# Exploring a minibinder's interface with a GNAT family N-acetyltransferase

The target is a GNAT family N-acetyltransferase from Pseudomonadota.

Target sequence: MTQAAFQLRAATGADLSAIAALSQLVWLHTYTPEGINADVADYVLQEFTTANTRQRFEDPNQHYLLAEADGKLIGYLLLQLNAACEADAGCSAEIARLYVIPQFAGKGAGRALLSKARRFLQSRGHHALWLTVYAGNQAAIGFYRHCGFTHTGDTFFQLGEQQHANLILQWRF

Starting minibinder: MHIVIRFDARDPRDRELFREVLDALREYAARNARRSGIERVLIFRKPDEIILAIQFRDSAEALRELRRLLDRFNVVIELR

Here is the predicted structure of the unmutated complex.
């Protein structure tokens, strides 16, 4: 083996369908361990489409950073710029998504994507970023804490009749 | 679009007011679901300040309804 396990790069328009498909796979793996009902199926099939991915790709404040292994997409990070963290005026970049297919979980792709996001942001004068993470996702919380994120707030969002608690984590670099 | 409300974390009356506003937002979001226009409600806690940020769909109706809801409280609203 003469190359790194995976390579990092910015997305192009040719990547949009693969990004949408990977999003469906990772989202379903994460949020439906006991199965898929009709409401979840409709949400996933309507949210993670090539068309919606193109809309985000064409937004100058959103940036897809990709991780590939052997030329195949294995994960991505979606940055949202101009996403103010109200607790810290100097923090206006959010990680909207950090998705890695389960087979590559725990093998460094997430950390590599974070490092690339940091370099991307630093080159643009940013010194921090933030994200939200489901409060019950102990593995992800542990991962972010090991990377240097700190807990700075809480959030909820409405999904049907349920409200879900998320942590707000921030990384200053 | 964001509505931002700031509370003095060291003032018991402001802490109570924050709780009342948050409860009203939770009830409004639960009752109105997608019609509320609310995408996320973010709570940042600092030693001297609690910051409540309401991210919502950019529509005149959503803004008008949120302002009507918040009008019952003595709070200062910042719109972004």
């Amino acid at each position: 083996m003469t190359q790194a396990a995976f390579q990092l790069r910015a997305a192009t328009g040719a990547d949009l369908s693969a990004i949408a498909a990977l999003s469906q796979l990772v989202w379903l793996h994460t949020y439906t361990p006991e199965g898929i009902n009709a409401d979840v199926a409709d949400y996933v099939l309507q949210e993670f489409t090539t068309a919606n991915t193109r809309q985000r790709f064409e937004d100058p404040n959103q940036h897809y950073l990709l991780a590939e292994a052997d030329g195949k997409l294995i994960g991505y990070l979606l940055l949202q710029l101009n996403a103010a963290c109200e607790a810290d005026a100097g923090c206006s970049a959010e990680i909207a998504r950090l998705y890695v297919i389960p087979q590559f979980a725990g093998k460094g792709a997430g950390r590599a994507l974070l490092s690339k996001a940091r370099r991307f942001l630093q080159s643009r004068g940013h010194h921090a970023l933030w994200l939200t993470v489901y409060a019950g996702n102990q593995a992800a919380i542990g991962f972010y804490r090991h990377c240097g994120f700190t807990h700075t707030g809480d959030t909820f969002f409405q999904l049907g009749e349920q409200q879900h608690a998320n942590l707000i984590l921030q990384w200053r670099f | 679009m964001h509505i931002v409300i700031r509370f003095d974390a060291r003032d018991p009356r402001d802490r109570e007011l924050f709780r009342e506003v948050l409860d009203a937002l939770r009830e409004y979001a639960a009752r109105n679901a997608r019609r509320s226009g609310i995408e996320r409600v973010l709570i940042f806690r600092k030693p001297d300040e609690i910051i409540l940020a309401i991210q919502f769909r950019d529509s005149a109706e959503a803004l008008r309804e949120l302002r009507r809801l918040l009008d019952r409280f003595n709070v200062v609203i910042e719109l972004r």

Every structure and every effect on binding described here comes from computation, and none has been measured.

## The binder's second strand and its neighbors

The first mutant is Ala30→Leu + Leu42→Val. Ala30, in the binder's first helix, grazes the target's Gln158 and Gln163, while Leu42, in the second strand, packs against its Trp130, Thr155 and Ile168. The mutant is predicted to associate less readily than the starting design, which remains the current lead. No reliable bound pose emerges. A shorter valine may leave the nonpolar patch underfilled, or the larger leucine may crowd the helix, and the two effects cannot be separated.

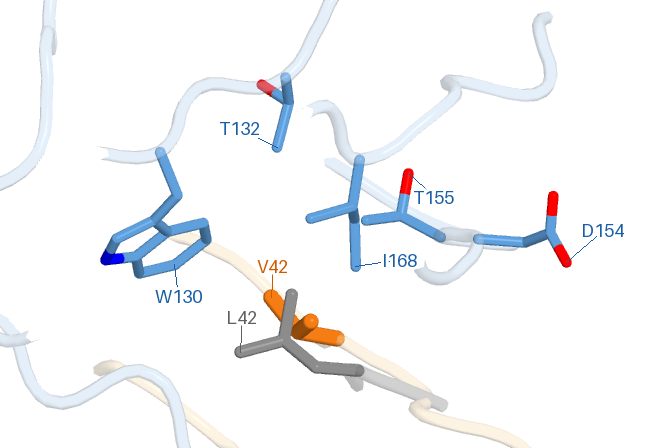
Leu42→Val, with the old side chain in gray, the new one in orange, and target residues including Trp130, Thr155 and Ile168 in blue. Throughout, dashed lines are the polar contacts of just the one model drawn; only those that persist from model to model count as bonds in the text.

Arg40→His changes a second-strand residue that forms a salt bridge with the target's Glu94. In the prediction, this mutant underperforms the current lead, and its position on the target is uncertain. Histidine is shorter than arginine and mostly uncharged at neutral pH, so it probably cannot maintain the bridge.

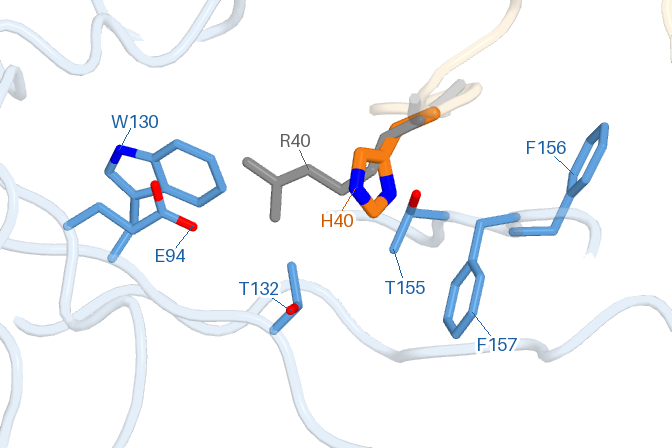
Arg40→His near the target's Glu94, Trp130 and Thr132.

Ala29→Val + Phe44→Leu again involves both helix and strand. Ala29 brushes the target's Gln158 and Gln163, and Phe44 lies against its Cys85, Glu86 and Ala87 loop and Ile168. The pair seems unfavorable to predicted binding and is dropped. With no dependable pose to inspect, the loss of the broad aromatic ring is a plausible cause, though this mutant alone cannot establish it.

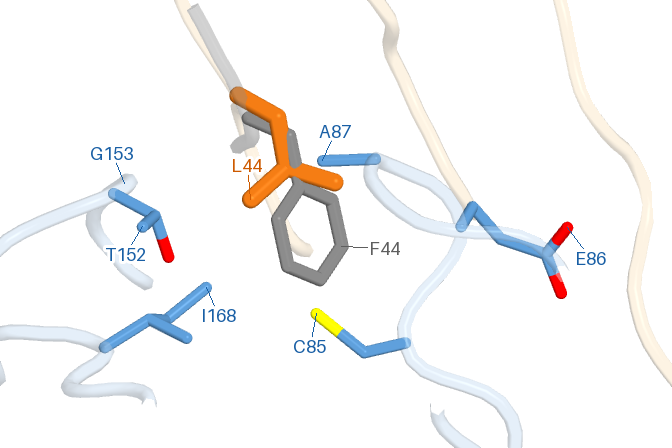
Phe44→Leu beside the target's Cys85, Glu86, Ala87 and Ile168.

In Arg6→Glu + Ile43→Val, the first-strand Arg6 has only a marginal contact with the target's Glu86, and Ile43 shares a backbone hydrogen bond with its Asp154. Against the current lead, the mutant loses on computed affinity. Val43 keeps the backbone bond, while Glu6 has no stable partner. A negative charge near Glu86 could be repulsive, but the smaller side chain at 43 might also contribute.

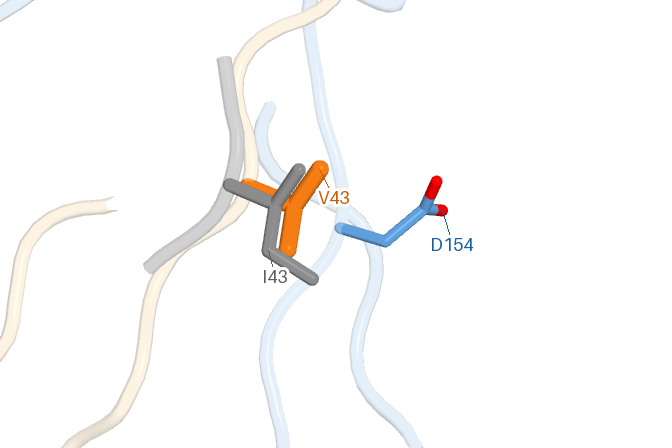
Ile43→Val next to the target's Asp154.

## The first helix, facing the target's Phe156 to Gln163

Ala29→Val now appears alone, at the helix position that skims the target's Gln158 and Gln163. Carrying it, the binder is predicted to bind better, and this mutant becomes the current lead.

Val29 packs against the target's Phe157. The binder's Leu22 also gains contact with Phe156 and its Ile38 with Phe157, and its Glu39 forms a backbone hydrogen bond with the target's Leu159, although Arg26 lets go of Gln163. Two extra methyl groups probably help the helix meet this aromatic surface. The result also points to Leu44 as the liability in the earlier pair.

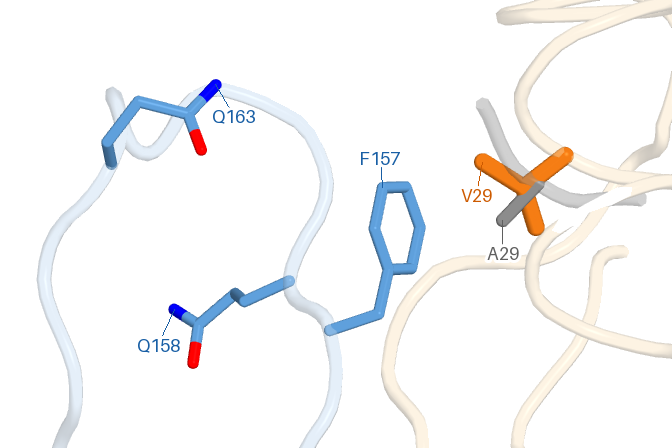
Ala29→Val near the target's Phe157, Gln158 and Gln163.

Val29→Lys puts a long, charged side chain where valine meets the target's Phe157. The modelled mutant associates far less readily than the current lead. Lys29 only grazes Phe156 and Gln158. The binder's Ile38, Glu39 and Arg40 lose contacts with this stretch of the target, while Arg26 returns to Gln163. A flexible chain with a charged tip is likely a poor substitute for compact nonpolar packing.

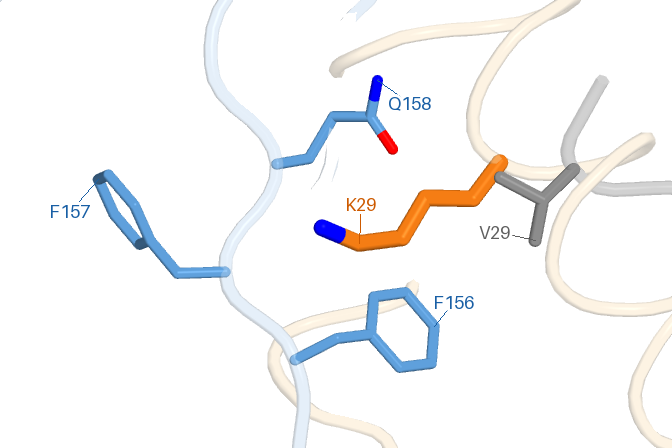
Val29→Lys near the target's Phe156, Phe157 and Gln158.

## Where the second strand meets the target's strand and loop

Arg45→Tyr alters a second-strand residue that holds the target's Thr152 through a hydrogen bond between backbones. This mutant outperforms the current lead by a wide predicted margin and takes its place, carrying Val29 and Tyr45 forward.

Tyr45 retains the backbone bond, packs against the target's Gly153 and Asp154, and hydrogen-bonds to Asp154. Glycine has no side chain, which presumably lets a flat ring lie close to the strand and add packing to the backbone pairing. The helix contacts shift too: Arg26 regains the target's Gln163, Leu22 leaves Phe156, and Val29 and Ile38 leave Phe157.

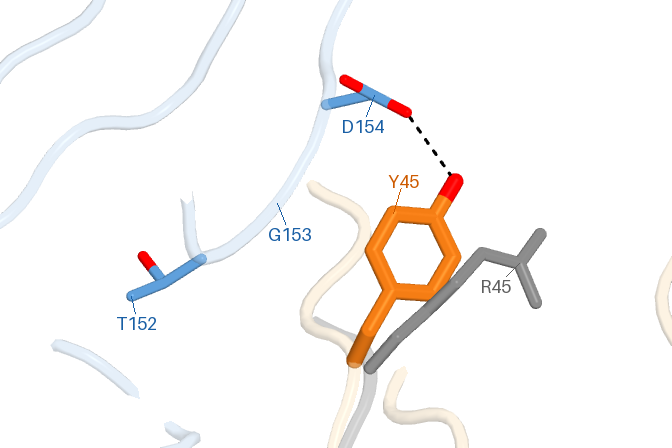
Arg45→Tyr along the target's Thr152, Gly153 and Asp154.

Phe44→Trp + Asp71→Asn enlarges the ring that rests on the target's Cys85, Glu86, Ala87 and Ile168, and neutralizes a second-helix residue with no lasting target contact. The pair appears inconsequential for predicted binding and is not kept. Trp44 preserves the ring's contacts and adds Thr152, the binder's Ile51 reaches the target's Ala87, and Asn71 stays out of the interface. There seems to be room for a larger ring, though the added contacts bring no net gain here.

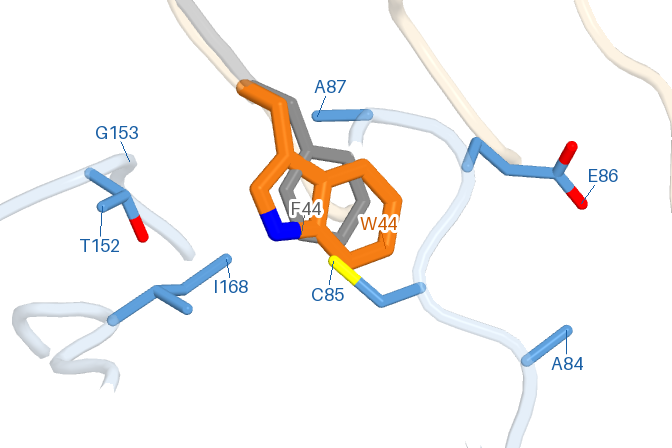
Phe44→Trp among the target's Cys85, Glu86, Ala87, Thr152 and Ile168.

## Side chains around the target's Thr155 and Phe156

Val29→Ala restores the starting residue at a position that, in the current lead, packs against the target's Phe156 and Gln158. The mutant loses heavily on computed affinity. Ala29 keeps only Gln158, and the binder's Ile43 stops packing on the target's Asp154, although Val41 gains a backbone hydrogen bond with Phe156. Valine's extra bulk appears to matter even with Tyr45 present.

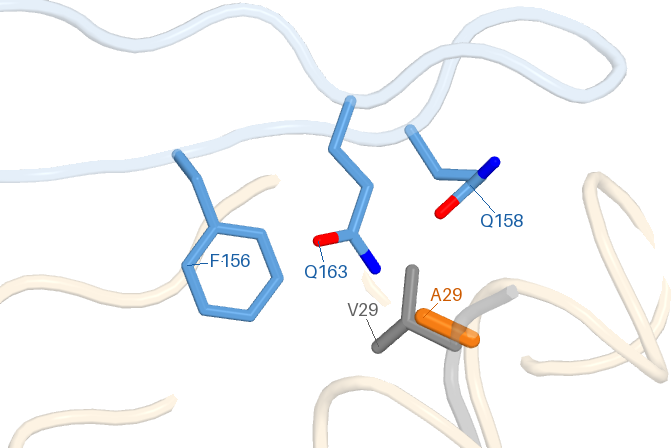
Val29→Ala near the target's Phe156, Gln158 and Gln163.

Leu42→Ile moves the branch point of a side chain that sits on the target's Thr155 and Ile168. With this replacement, the binder is expected to bind far worse than the current lead. Ile42 makes only glancing contact with Asp154, Thr155 and Ile168. The binder also loses Arg40's salt bridge to Glu94, Val4's packing on Glu86 and Arg26's on Gln163. The two isomers are similarly hydrophobic, so shape is the likely cause: branching next to the backbone, as valine also does, may fit this site poorly.

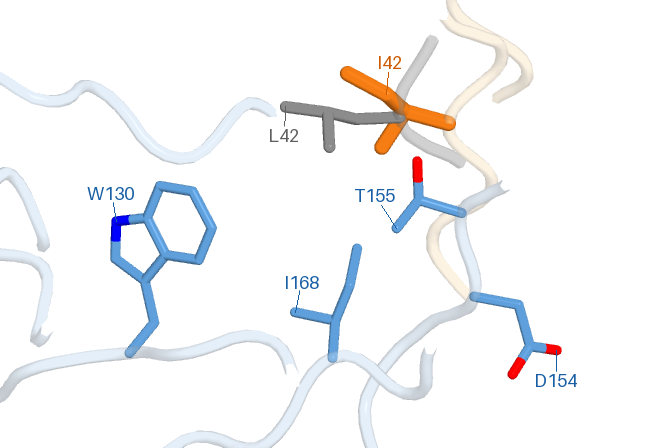
Leu42→Ile beside the target's Trp130, Asp154, Thr155 and Ile168.

Arg40→Lys keeps a positive charge on the residue paired with the target's Glu94. In the model, the mutant associates much less readily than the current lead. Lys40 forms no salt bridge and merely brushes Thr155 and Phe156, while the binder's Val4 and Arg26 lose their packing on Glu86 and Gln163. Taken with the histidine result, this suggests that the site needs arginine's reach and its broad hydrogen-bonding guanidinium group as well as its charge.

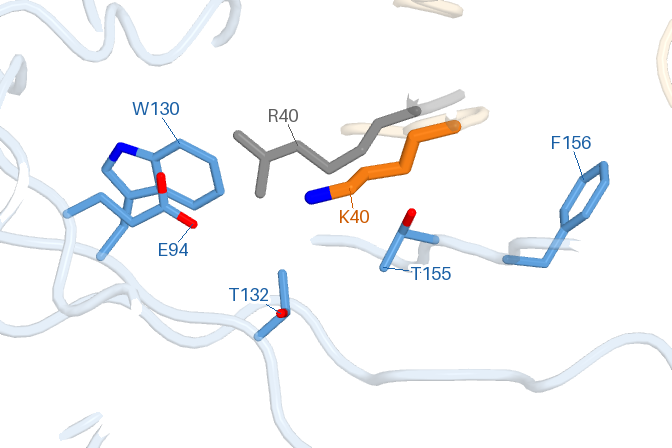
Arg40→Lys near the target's Glu94, Thr155 and Phe156.

## Around the target's Glu86 loop

Ala30→Tyr + Phe44→Tyr enlarges the helix residue that skims the target's Gln158 and Gln163, and adds a hydroxyl to the ring against its Cys85, Glu86, Ala87 and Ile168. The computed result falls far short of the current lead.

Tyr44 keeps the same partners, while Tyr30 finds no stable one. The binder's Arg26 releases Gln163, and its Leu22, Val29 and Ile38 pick up contacts with the target's Phe156 or Phe157. Bulk at 30 may disturb the helix's placement, or the hydroxyl at 44 may be costly to bury. Neither replacement can be singled out.

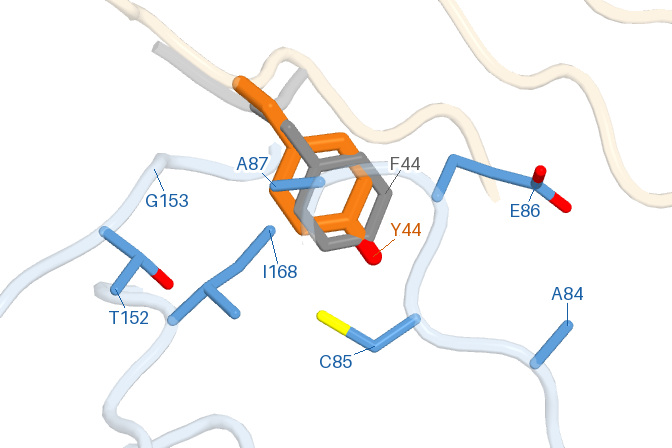
Phe44→Tyr against the target's Cys85, Glu86, Ala87 and Ile168.

Arg80→Tyr replaces the binder's C-terminal residue, in the fourth strand, which forms a salt bridge with the target's Glu86. The replacement seems to make little difference to predicted binding, and the current lead stays. Tyr80 has no persistent target contact. A bridge at the end of a chain may be mobile and well solvated, and so worth less than the one at Arg40.

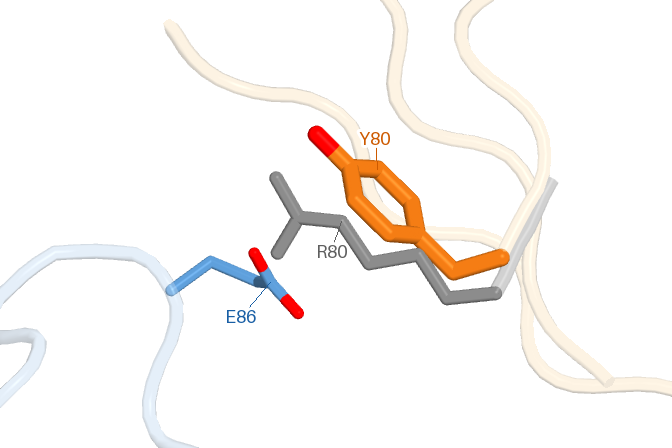
Arg80→Tyr near the target's Glu86.

Leu42→Arg introduces a charge where leucine packs against the target's Thr155 and Ile168. Against the current lead, it loses by a large margin on predicted affinity.

Arg42 nonetheless forms a salt bridge with Glu86, hydrogen-bonds to Thr155 and packs against Trp130, Thr155 and Ile168. Elsewhere, the binder's Val4 leaves Glu86 and its Arg26 loses part of its hold on Gln163. Stripping water from a charged group on this largely nonpolar patch may cost more than the new bonds repay.

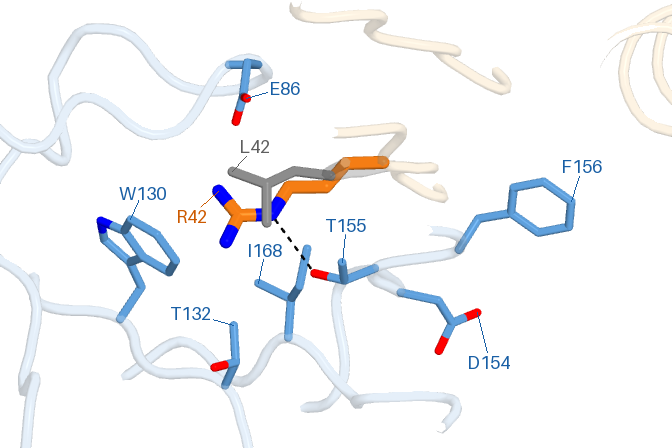
Leu42→Arg among the target's Glu86, Trp130, Thr155 and Ile168.

Leu25→Val + Phe44→Trp shortens a first-helix residue with no regular target contact and again enlarges the ring on the target's Cys85, Glu86, Ala87 and Ile168. The binder is predicted to bind better, and both replacements join Val29 and Tyr45 in the current lead.

Trp44 keeps those contacts and also reaches the target's Trp130, while the binder's Ile51 gains Ala87. Val25 remains out of contact. The larger ring may fill the site more completely, but it only tied when paired with Asn71. Val25 could be acting indirectly through the binder's own packing, so the gain belongs to the pair.

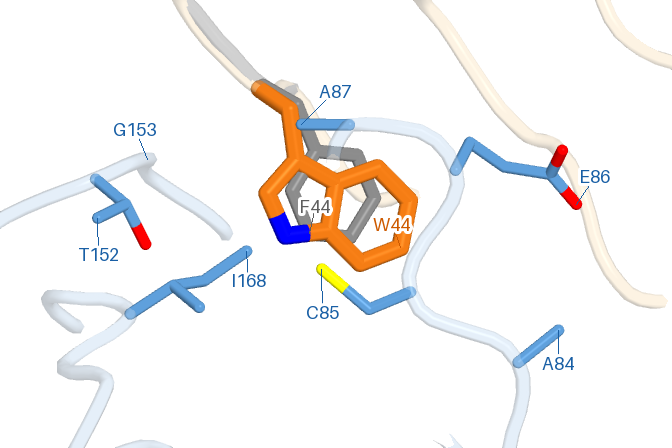
Phe44→Trp beside the target's Cys85, Glu86, Ala87 and Ile168.

## Along the first helix

Val29→Ala is tried in this new background, where valine still rests on the target's Phe156 and Gln158. The modelled mutant associates less readily than the current lead. Ala29 only skims Gln158 and Gln163. The binder's Ile43 loses its packing on Asp154 and its Trp44 loses Trp130, which Leu42 now touches. Valine may therefore help seat the strand as well as the helix.

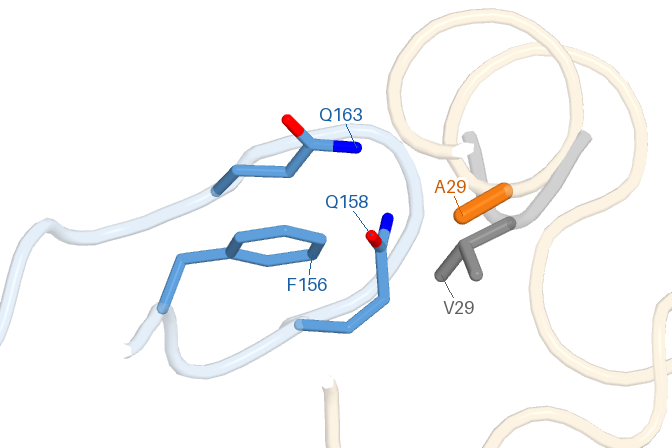
Val29→Ala with the target's Phe156, Gln158 and Gln163.

Asp23→Ser + Glu27→Arg makes the first helix more positive at two positions that have no sustained contact with the target. The mutant roughly matches the current lead in predicted binding and is not retained. Neither new side chain engages the target, which probably explains why the change in charge matters so little.

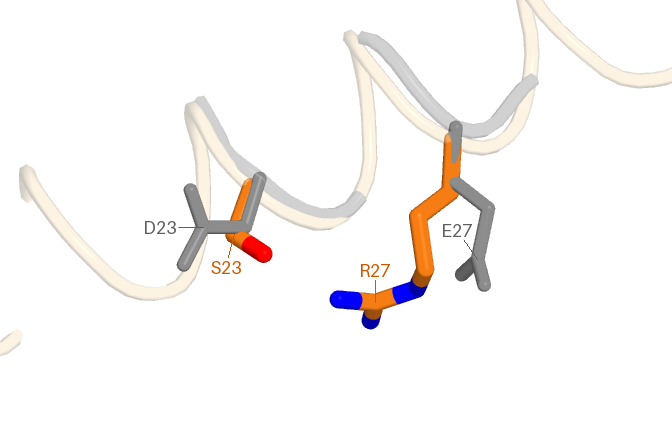
Asp23→Ser + Glu27→Arg, with no target residue close enough to be drawn.

## What the target wants from a binder

The best design carries Leu25→Val + Ala29→Val + Phe44→Trp + Arg45→Tyr. Its interface is modelled with confidence, and it is predicted to bind far better than the starting design.

Final minibinder: MHIVIRFDARDPRDRELFREVLDAVREYVARNARRSGIERVLIWYKPDEIILAIQFRDSAEALRELRRLLDRFNVVIELR

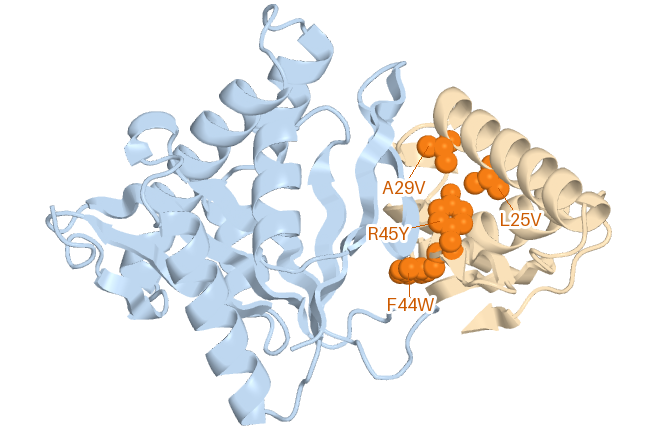
The whole final complex, with the target in pale blue, the binder in pale orange and the side chains that differ from the start as orange spheres.

The predictions favor an interface built on the binder's second strand, whose Val41, Ile43 and Tyr45 use their backbones to hydrogen-bond with the target's Thr155, Asp154 and Thr152. Along that strand, they favor arginine at 40 to reach Glu94, leucine at 42 to fit against Thr155 and Ile168, and tyrosine at 45 to cover Gly153 and bond with Asp154. Position 44 suits phenylalanine or tryptophan, lying between the target's Cys85 to Ala87 loop and Ile168, with tryptophan coming out ahead when accompanied by Val25.

On the first helix, the models prefer a compact, nonpolar valine at 29, facing the target's Phe156 and Gln158. The binder's Arg26 holds Gln163 in the best design, though it was never itself replaced. Positions 23, 27 and 80 appear tolerant of the changes tried.

The predictions disfavor histidine or lysine at 40, isoleucine or arginine at 42, and alanine or lysine at 29. Leucine at 44 is also suspect. Bulky residues at 30, valine at 42 or 43, tyrosine at 44 and glutamate at 6 call for caution, but each appeared only alongside another replacement. Throughout, a close fit seems to count for more than extra contacts, and even a conservative replacement can carry a large predicted cost.